The target is a DUF3846 domain-containing protein from Hyphomicrobiales. The site in question spans several strands, the loops around them and some helical residues, and the binder is a nanobody of 116 residues.

Target sequence: MMPGTMIFIDTDGHRDERTLKAAPKLEELQKMVGGYIQLVPLFSRVAHSSGMQKCVVLCNEDGKNLNMPLNREATRLWQLSAGKAPIQDVLVGPIVILFGDPSFMEAL

Starting nanobody: EVQLVESGGGQVETGGSLRLSCQASGSPISRYEPAWFRQRPGKEREFVATIGRSRGSTTYGSSVKGRFTISRDNAKSTVYLQMNSLKPEDTAVYYCYAINFVEESWGQGTQVTVSS

Residues are numbered sequentially along each chain, not by an antibody scheme. All structures and binding effects here are computed predictions, not laboratory measurements. Each mutant is built on and compared with the template, meaning the best design so far, and every replacement is in the nanobody.

Is the mutant with threonine in place of Ile99, in CDR3, a stronger binder than the starting template?

Prediction: No, much weaker. Ile99 rests against target Leu39, and with threonine the nanobody has no reliable modelled placement. Threonine is shorter and offers less hydrocarbon, so it may fail to cover the leucine.

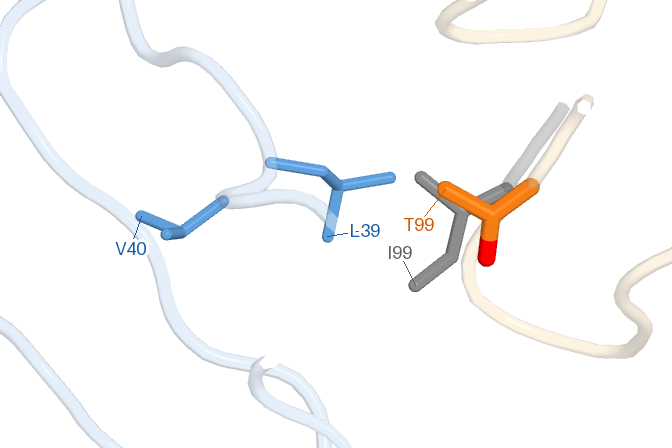
Threonine in place of Ile99 near target Leu39 and Val40, with the old side chain gray, the new one orange and target residues blue. Here and below, any dashes link polar atoms that lie close in one sampled model; the text follows the consensus of the predictions, so the two can differ.

What is the verdict on glutamate in place of Tyr97, in CDR3?

Prediction: Highly detrimental. The tyrosine lies against target Pro41 and Leu42 and hydrogen-bonds to the Leu42 backbone. The mutant's pose is uncertain, but a charged carboxylate is plausibly a poor substitute for a ring on this nonpolar patch.

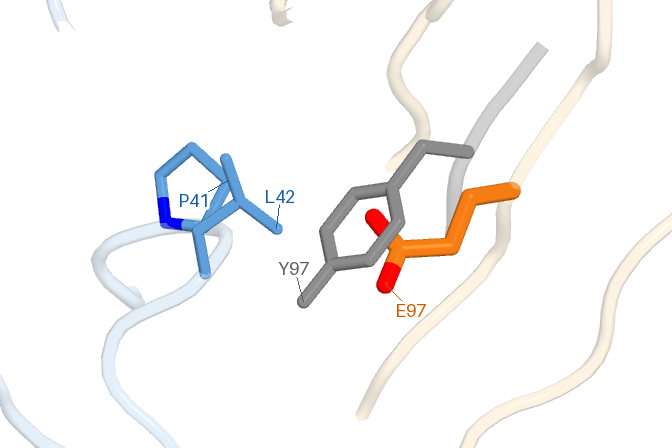
Glutamate in place of Tyr97, beside target Pro41 and Leu42.

What would you expect tyrosine in place of Glu33 (CDR1), together with threonine in place of Ser54 (CDR2), to do to binding?

Prediction: Probably strengthen it, and this mutant becomes the template. Tyr33 meets target Gln38 and Leu39, as the glutamate does. Thr54 keeps the serine's contact with target Tyr36 and adds a backbone hydrogen bond to target Glu61. Elsewhere, target Pro86 trades binder Glu44 for Glu46, binder Phe47 gains target Pro41, and binder Tyr97 stops packing against target Leu42.

A ring may cover the target strand better than a carboxylate, and the added bond may help, but neither replacement can be credited alone.

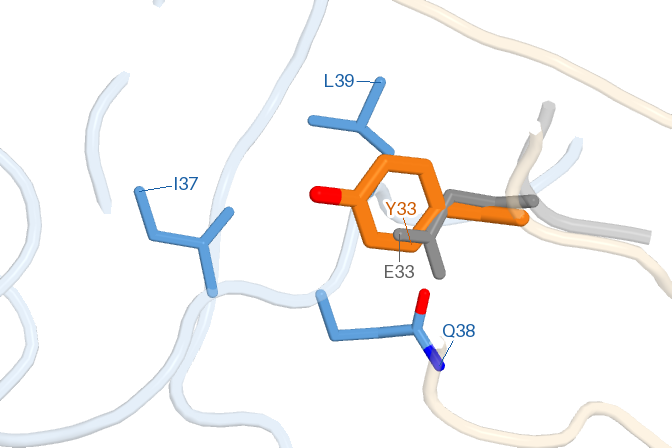
Tyrosine in place of Glu33, beside target Ile37, Gln38 and Leu39.

Is the mutant with serine in place of Thr50 and arginine in place of Ser57, both in CDR2, an improvement on the template?

Prediction: No, a long step backward. Thr50 only grazes target Gln38 and Pro41, whereas Ser57 sits against target Glu61 and forms hydrogen bonds with it and Asp62. No dependable complex emerges for the mutant. Arginine might seem suited to these acidic residues, yet it may be too bulky, although its effect cannot be separated from that of Ser50.

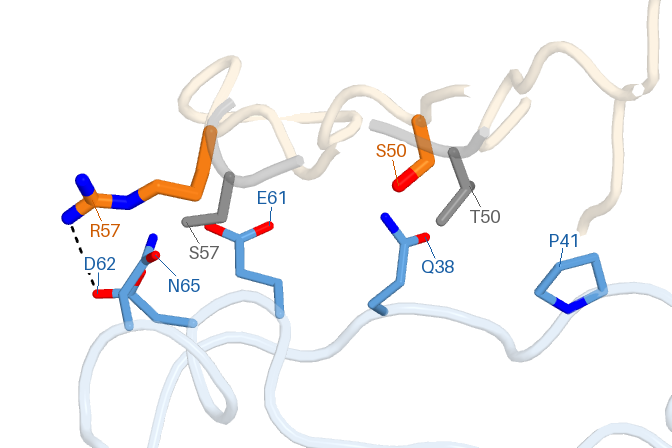
Serine in place of Thr50 and arginine in place of Ser57, with target Gln38, Pro41, Glu61, Asp62 and Asn65.

Does leucine in place of Ile51, in CDR2, make a stronger binder than the template?

Prediction: No, weaker. Either residue makes a backbone hydrogen bond to target Gln38, and binder Thr50 even gains packing against target Pro41. The contacts do not explain the decline.

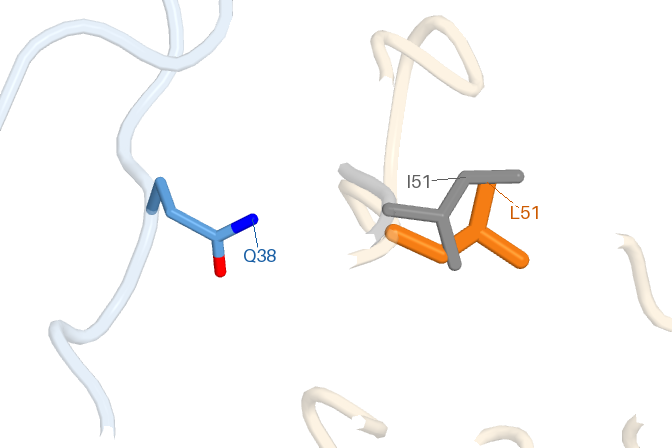
Leucine in place of Ile51, near target Gln38.

Your verdict on serine in place of Asn100, in CDR3?

Prediction: Neutral, so the template keeps asparagine. Both side chains merely brush target Leu39 and Val56, which suggests that little depends on the choice between them. Binder Thr59 loses its contact with target Lys64 at no evident net cost.

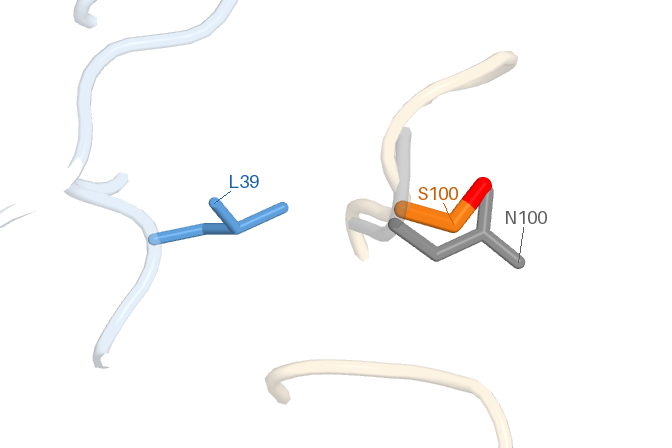
Serine in place of Asn100, near target Leu39.

What, if anything, would glycine in place of Arg55, in CDR2, do to the strength of binding?

Prediction: Probably weaken it greatly. Arg55 lies against target Tyr36, Glu61 and Asp62, with a backbone hydrogen bond to Glu61 and a salt bridge to Asp62. Glycine removes the side chain and its charge and may also loosen the loop, which could be why the mutant finds no convincing fit.

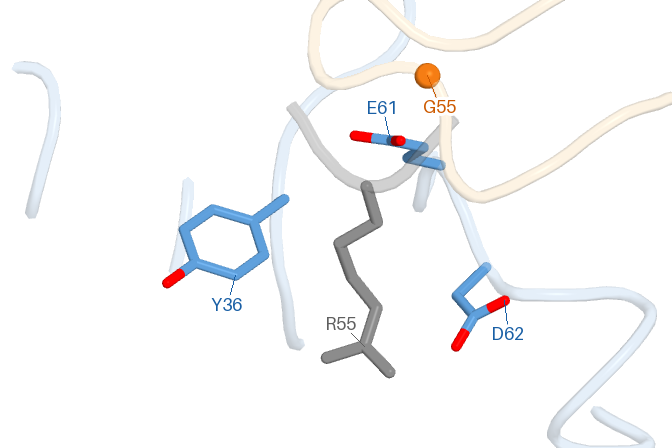
Glycine in place of Arg55, overlaid on the template's pose, with target Tyr36, Glu61 and Asp62.

Would threonine in place of Ala35 (CDR1), along with phenylalanine in place of Tyr97 (CDR3), improve on the template?

Prediction: No, it is a large setback. Ala35 and Tyr97 both touch target Pro41, and the mutant cannot be placed with confidence. Phenylalanine lacks the hydroxyl that presumably bonds to the backbone of target Leu42, while threonine may crowd the proline. Either replacement, or both, could be responsible.

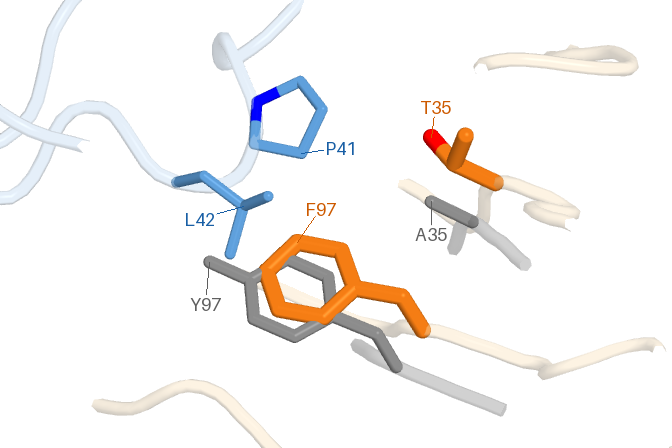
Threonine in place of Ala35 and phenylalanine in place of Tyr97, with target Pro41 and Leu42.

Is the mutant with valine in place of Phe101, in CDR3, a stronger binder than the template?

Prediction: No, far weaker. The phenyl ring spans a hydrophobic cluster of target Leu39, Val56, Leu58 and Leu108. Valine is also nonpolar but is probably too short to bridge these residues, and the mutant's binding mode is left unresolved.

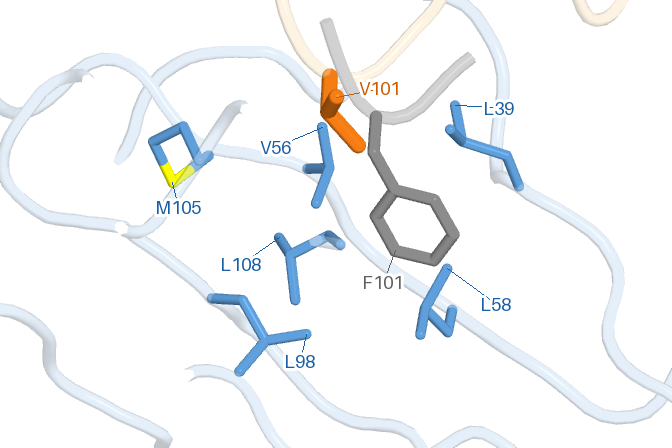
Valine in place of Phe101, among target Leu39, Val56, Leu58 and Leu108.

What is the verdict on arginine in place of Tyr97, in CDR3?

Prediction: Strongly detrimental. In the template, tyrosine covers target Pro41 and bonds to the backbone of target Leu42, while the arginine mutant yields no trustworthy pose. With both a negative and a positive residue faring badly, this position seems to favor an uncharged ring.

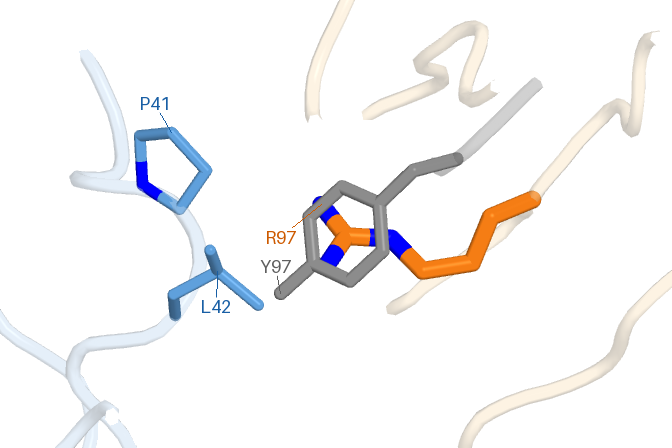
Arginine in place of Tyr97, beside target Pro41 and Leu42.

How would you expect asparagine in place of Tyr33, in CDR1, to affect binding?

Prediction: Probably weaken it sharply. Asparagine still touches target Gln38 and Leu39 and adds a hydrogen bond to the Leu39 backbone, while binder Thr50 gains one to target Gln38. The new bonds do not account for the result. The broad face of tyrosine may simply be worth more, since polar groups must give up water to bond with each other.

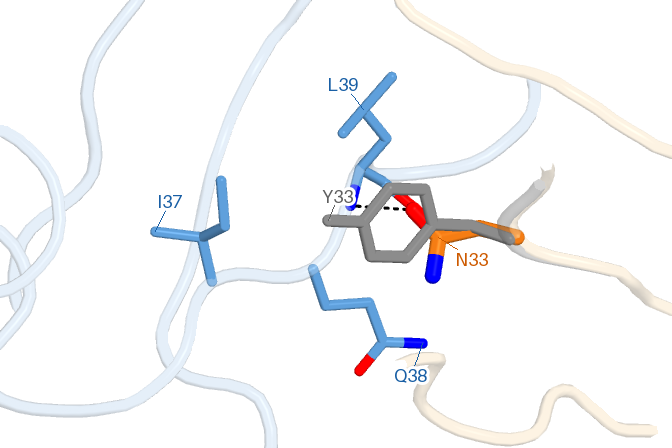
Asparagine in place of Tyr33, beside target Ile37, Gln38 and Leu39.

Is tyrosine in place of Ser57, in CDR2, an improvement on the template?

Prediction: No, a major step backward. Tyrosine keeps the backbone hydrogen bond to target Glu61 and presses against target Glu61, Asp62 and Asn65, but loses serine's hydrogen bond to Asp62. Binder Phe47 also parts from target Asp89, and binder Thr59 from target Lys64. Together with the earlier mutant carrying Arg57, this suggests a spot suited to a small polar side chain.

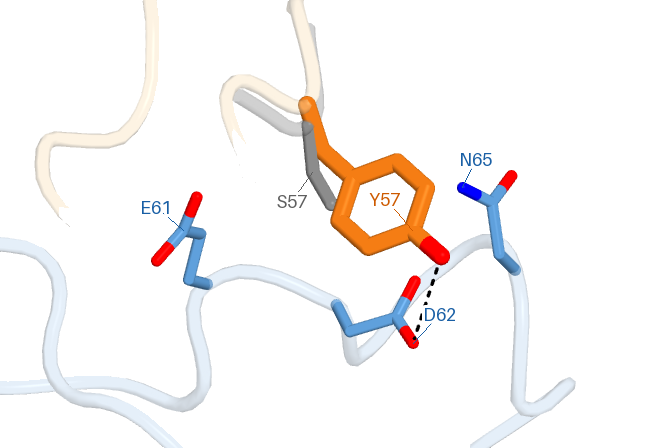
Tyrosine in place of Ser57, with target Glu61, Asp62 and Asn65.

Does serine in place of Gly52, in CDR2, give a stronger binder than the template?

Prediction: No, much weaker, with no well-defined complex. Gly52 makes only glancing contact with target Gln38 and Glu61, so lost contacts offer little explanation. There may be no room for a side chain, or the loop may need a backbone shape that glycine adopts more easily.

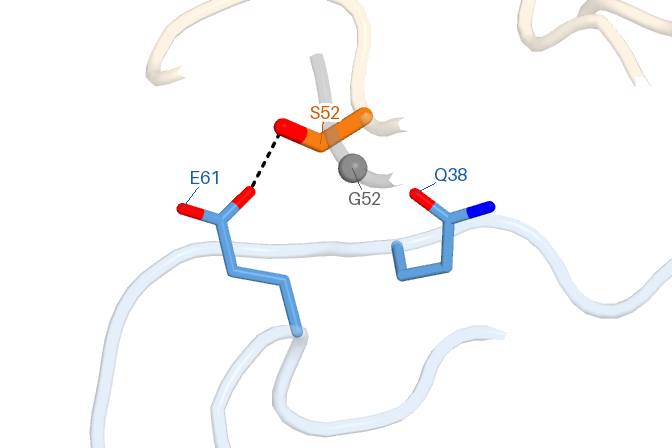
Serine in place of Gly52, near target Gln38 and Glu61.

Your verdict on arginine in place of Ile99, in CDR3?

Prediction: Highly beneficial, and the mutant becomes the template. By this stage Ile99 scarcely reaches target Leu39. Arginine lies along target Leu39 and Val56 and hydrogen-bonds to target Ser44. Binder Glu104 also recovers the bond to that serine seen in the starting design.

Arginine's long hydrocarbon stem can cover nonpolar residues while its tip finds a polar partner. A need for reach would also fit the poor showing of the short threonine here.

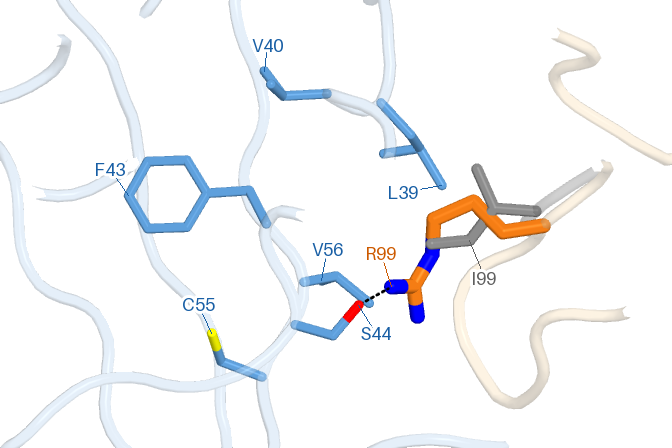
Arginine in place of Ile99, with target residues including Leu39, Ser44 and Val56.

With Arg99 now in the template, what would you expect valine in place of Phe101 to do to binding?

Prediction: Probably weaken it severely, as before. Phe101 still contacts target Leu39, Val56, Leu58 and Leu108, and valine again leaves the nanobody without a credible placement. Although Arg99 shares part of this patch, it apparently cannot stand in for the ring.

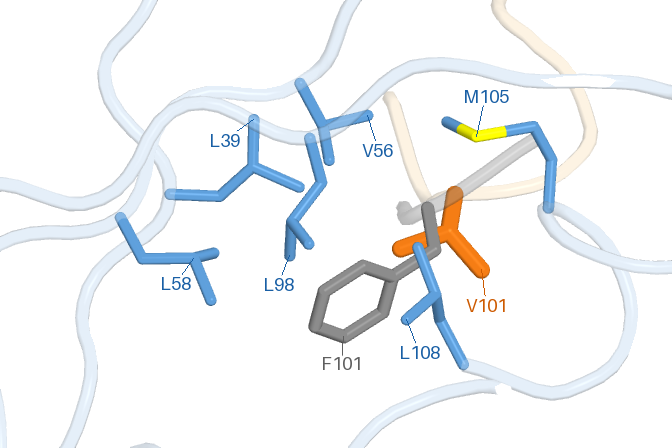
Valine in place of Phe101, with target Leu39, Val56, Leu58, Leu98, Met105 and Leu108.

Would serine in place of Thr59, in CDR2, improve on the template?

Prediction: Yes, it is an improvement, and it is kept. Threonine leans on target Lys64, whereas serine hydrogen-bonds to both that lysine and target Asp89. Shedding the methyl group may free the hydroxyl to face these charged partners.

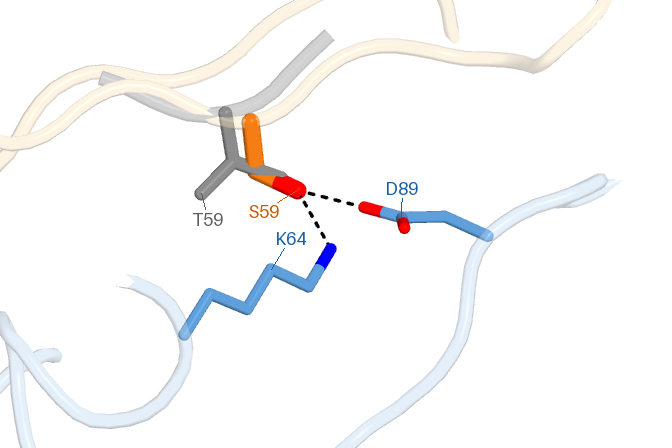
Serine in place of Thr59, with target Lys64 and Asp89.

The best design overall carries tyrosine in place of Glu33, threonine in place of Ser54, serine in place of Thr59 and arginine in place of Ile99. It is predicted to bind far better than the starting nanobody, and its interface is modelled with confidence.

Final nanobody: EVQLVESGGGQVETGGSLRLSCQASGSPISRYYPAWFRQRPGKEREFVATIGRTRGSTSYGSSVKGRFTISRDNAKSTVYLQMNSLKPEDTAVYYCYARNFVEESWGQGTQVTVSS

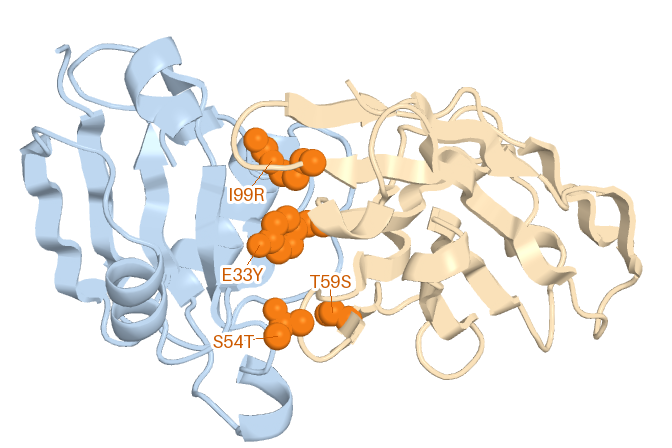
The whole final complex, with the target pale blue, the binder pale orange and side chains that differ from the start as orange spheres.

On the nonpolar part of this site, the predictions favor side chains with breadth and reach. These are a large aromatic at binder position 101 for the target's Leu39, Val56, Leu58 and Leu108, arginine at 99 to stretch to target Ser44, tyrosine at 33 over target Gln38 and Leu39, and tyrosine at 97 against target Pro41 and the Leu42 backbone. Framework residues Phe37 and Phe47 add packing around target Pro41, though no mutant tests them.

On the charged part, they favor binder Arg55 for its salt bridge to target Asp62, with small hydroxyl-bearing residues nearby: Ser57 for target Asp62 and Asn65, and Ser59 for target Lys64 and Asp89. Binder Ile51 and Gly52 appear worth keeping despite their modest contacts.

The predictions argue against short side chains at binder positions 33, 55, 99 and 101, charge at 97, and added bulk at 52 or 57. They also caution against trading a well-placed ring for extra hydrogen bonds.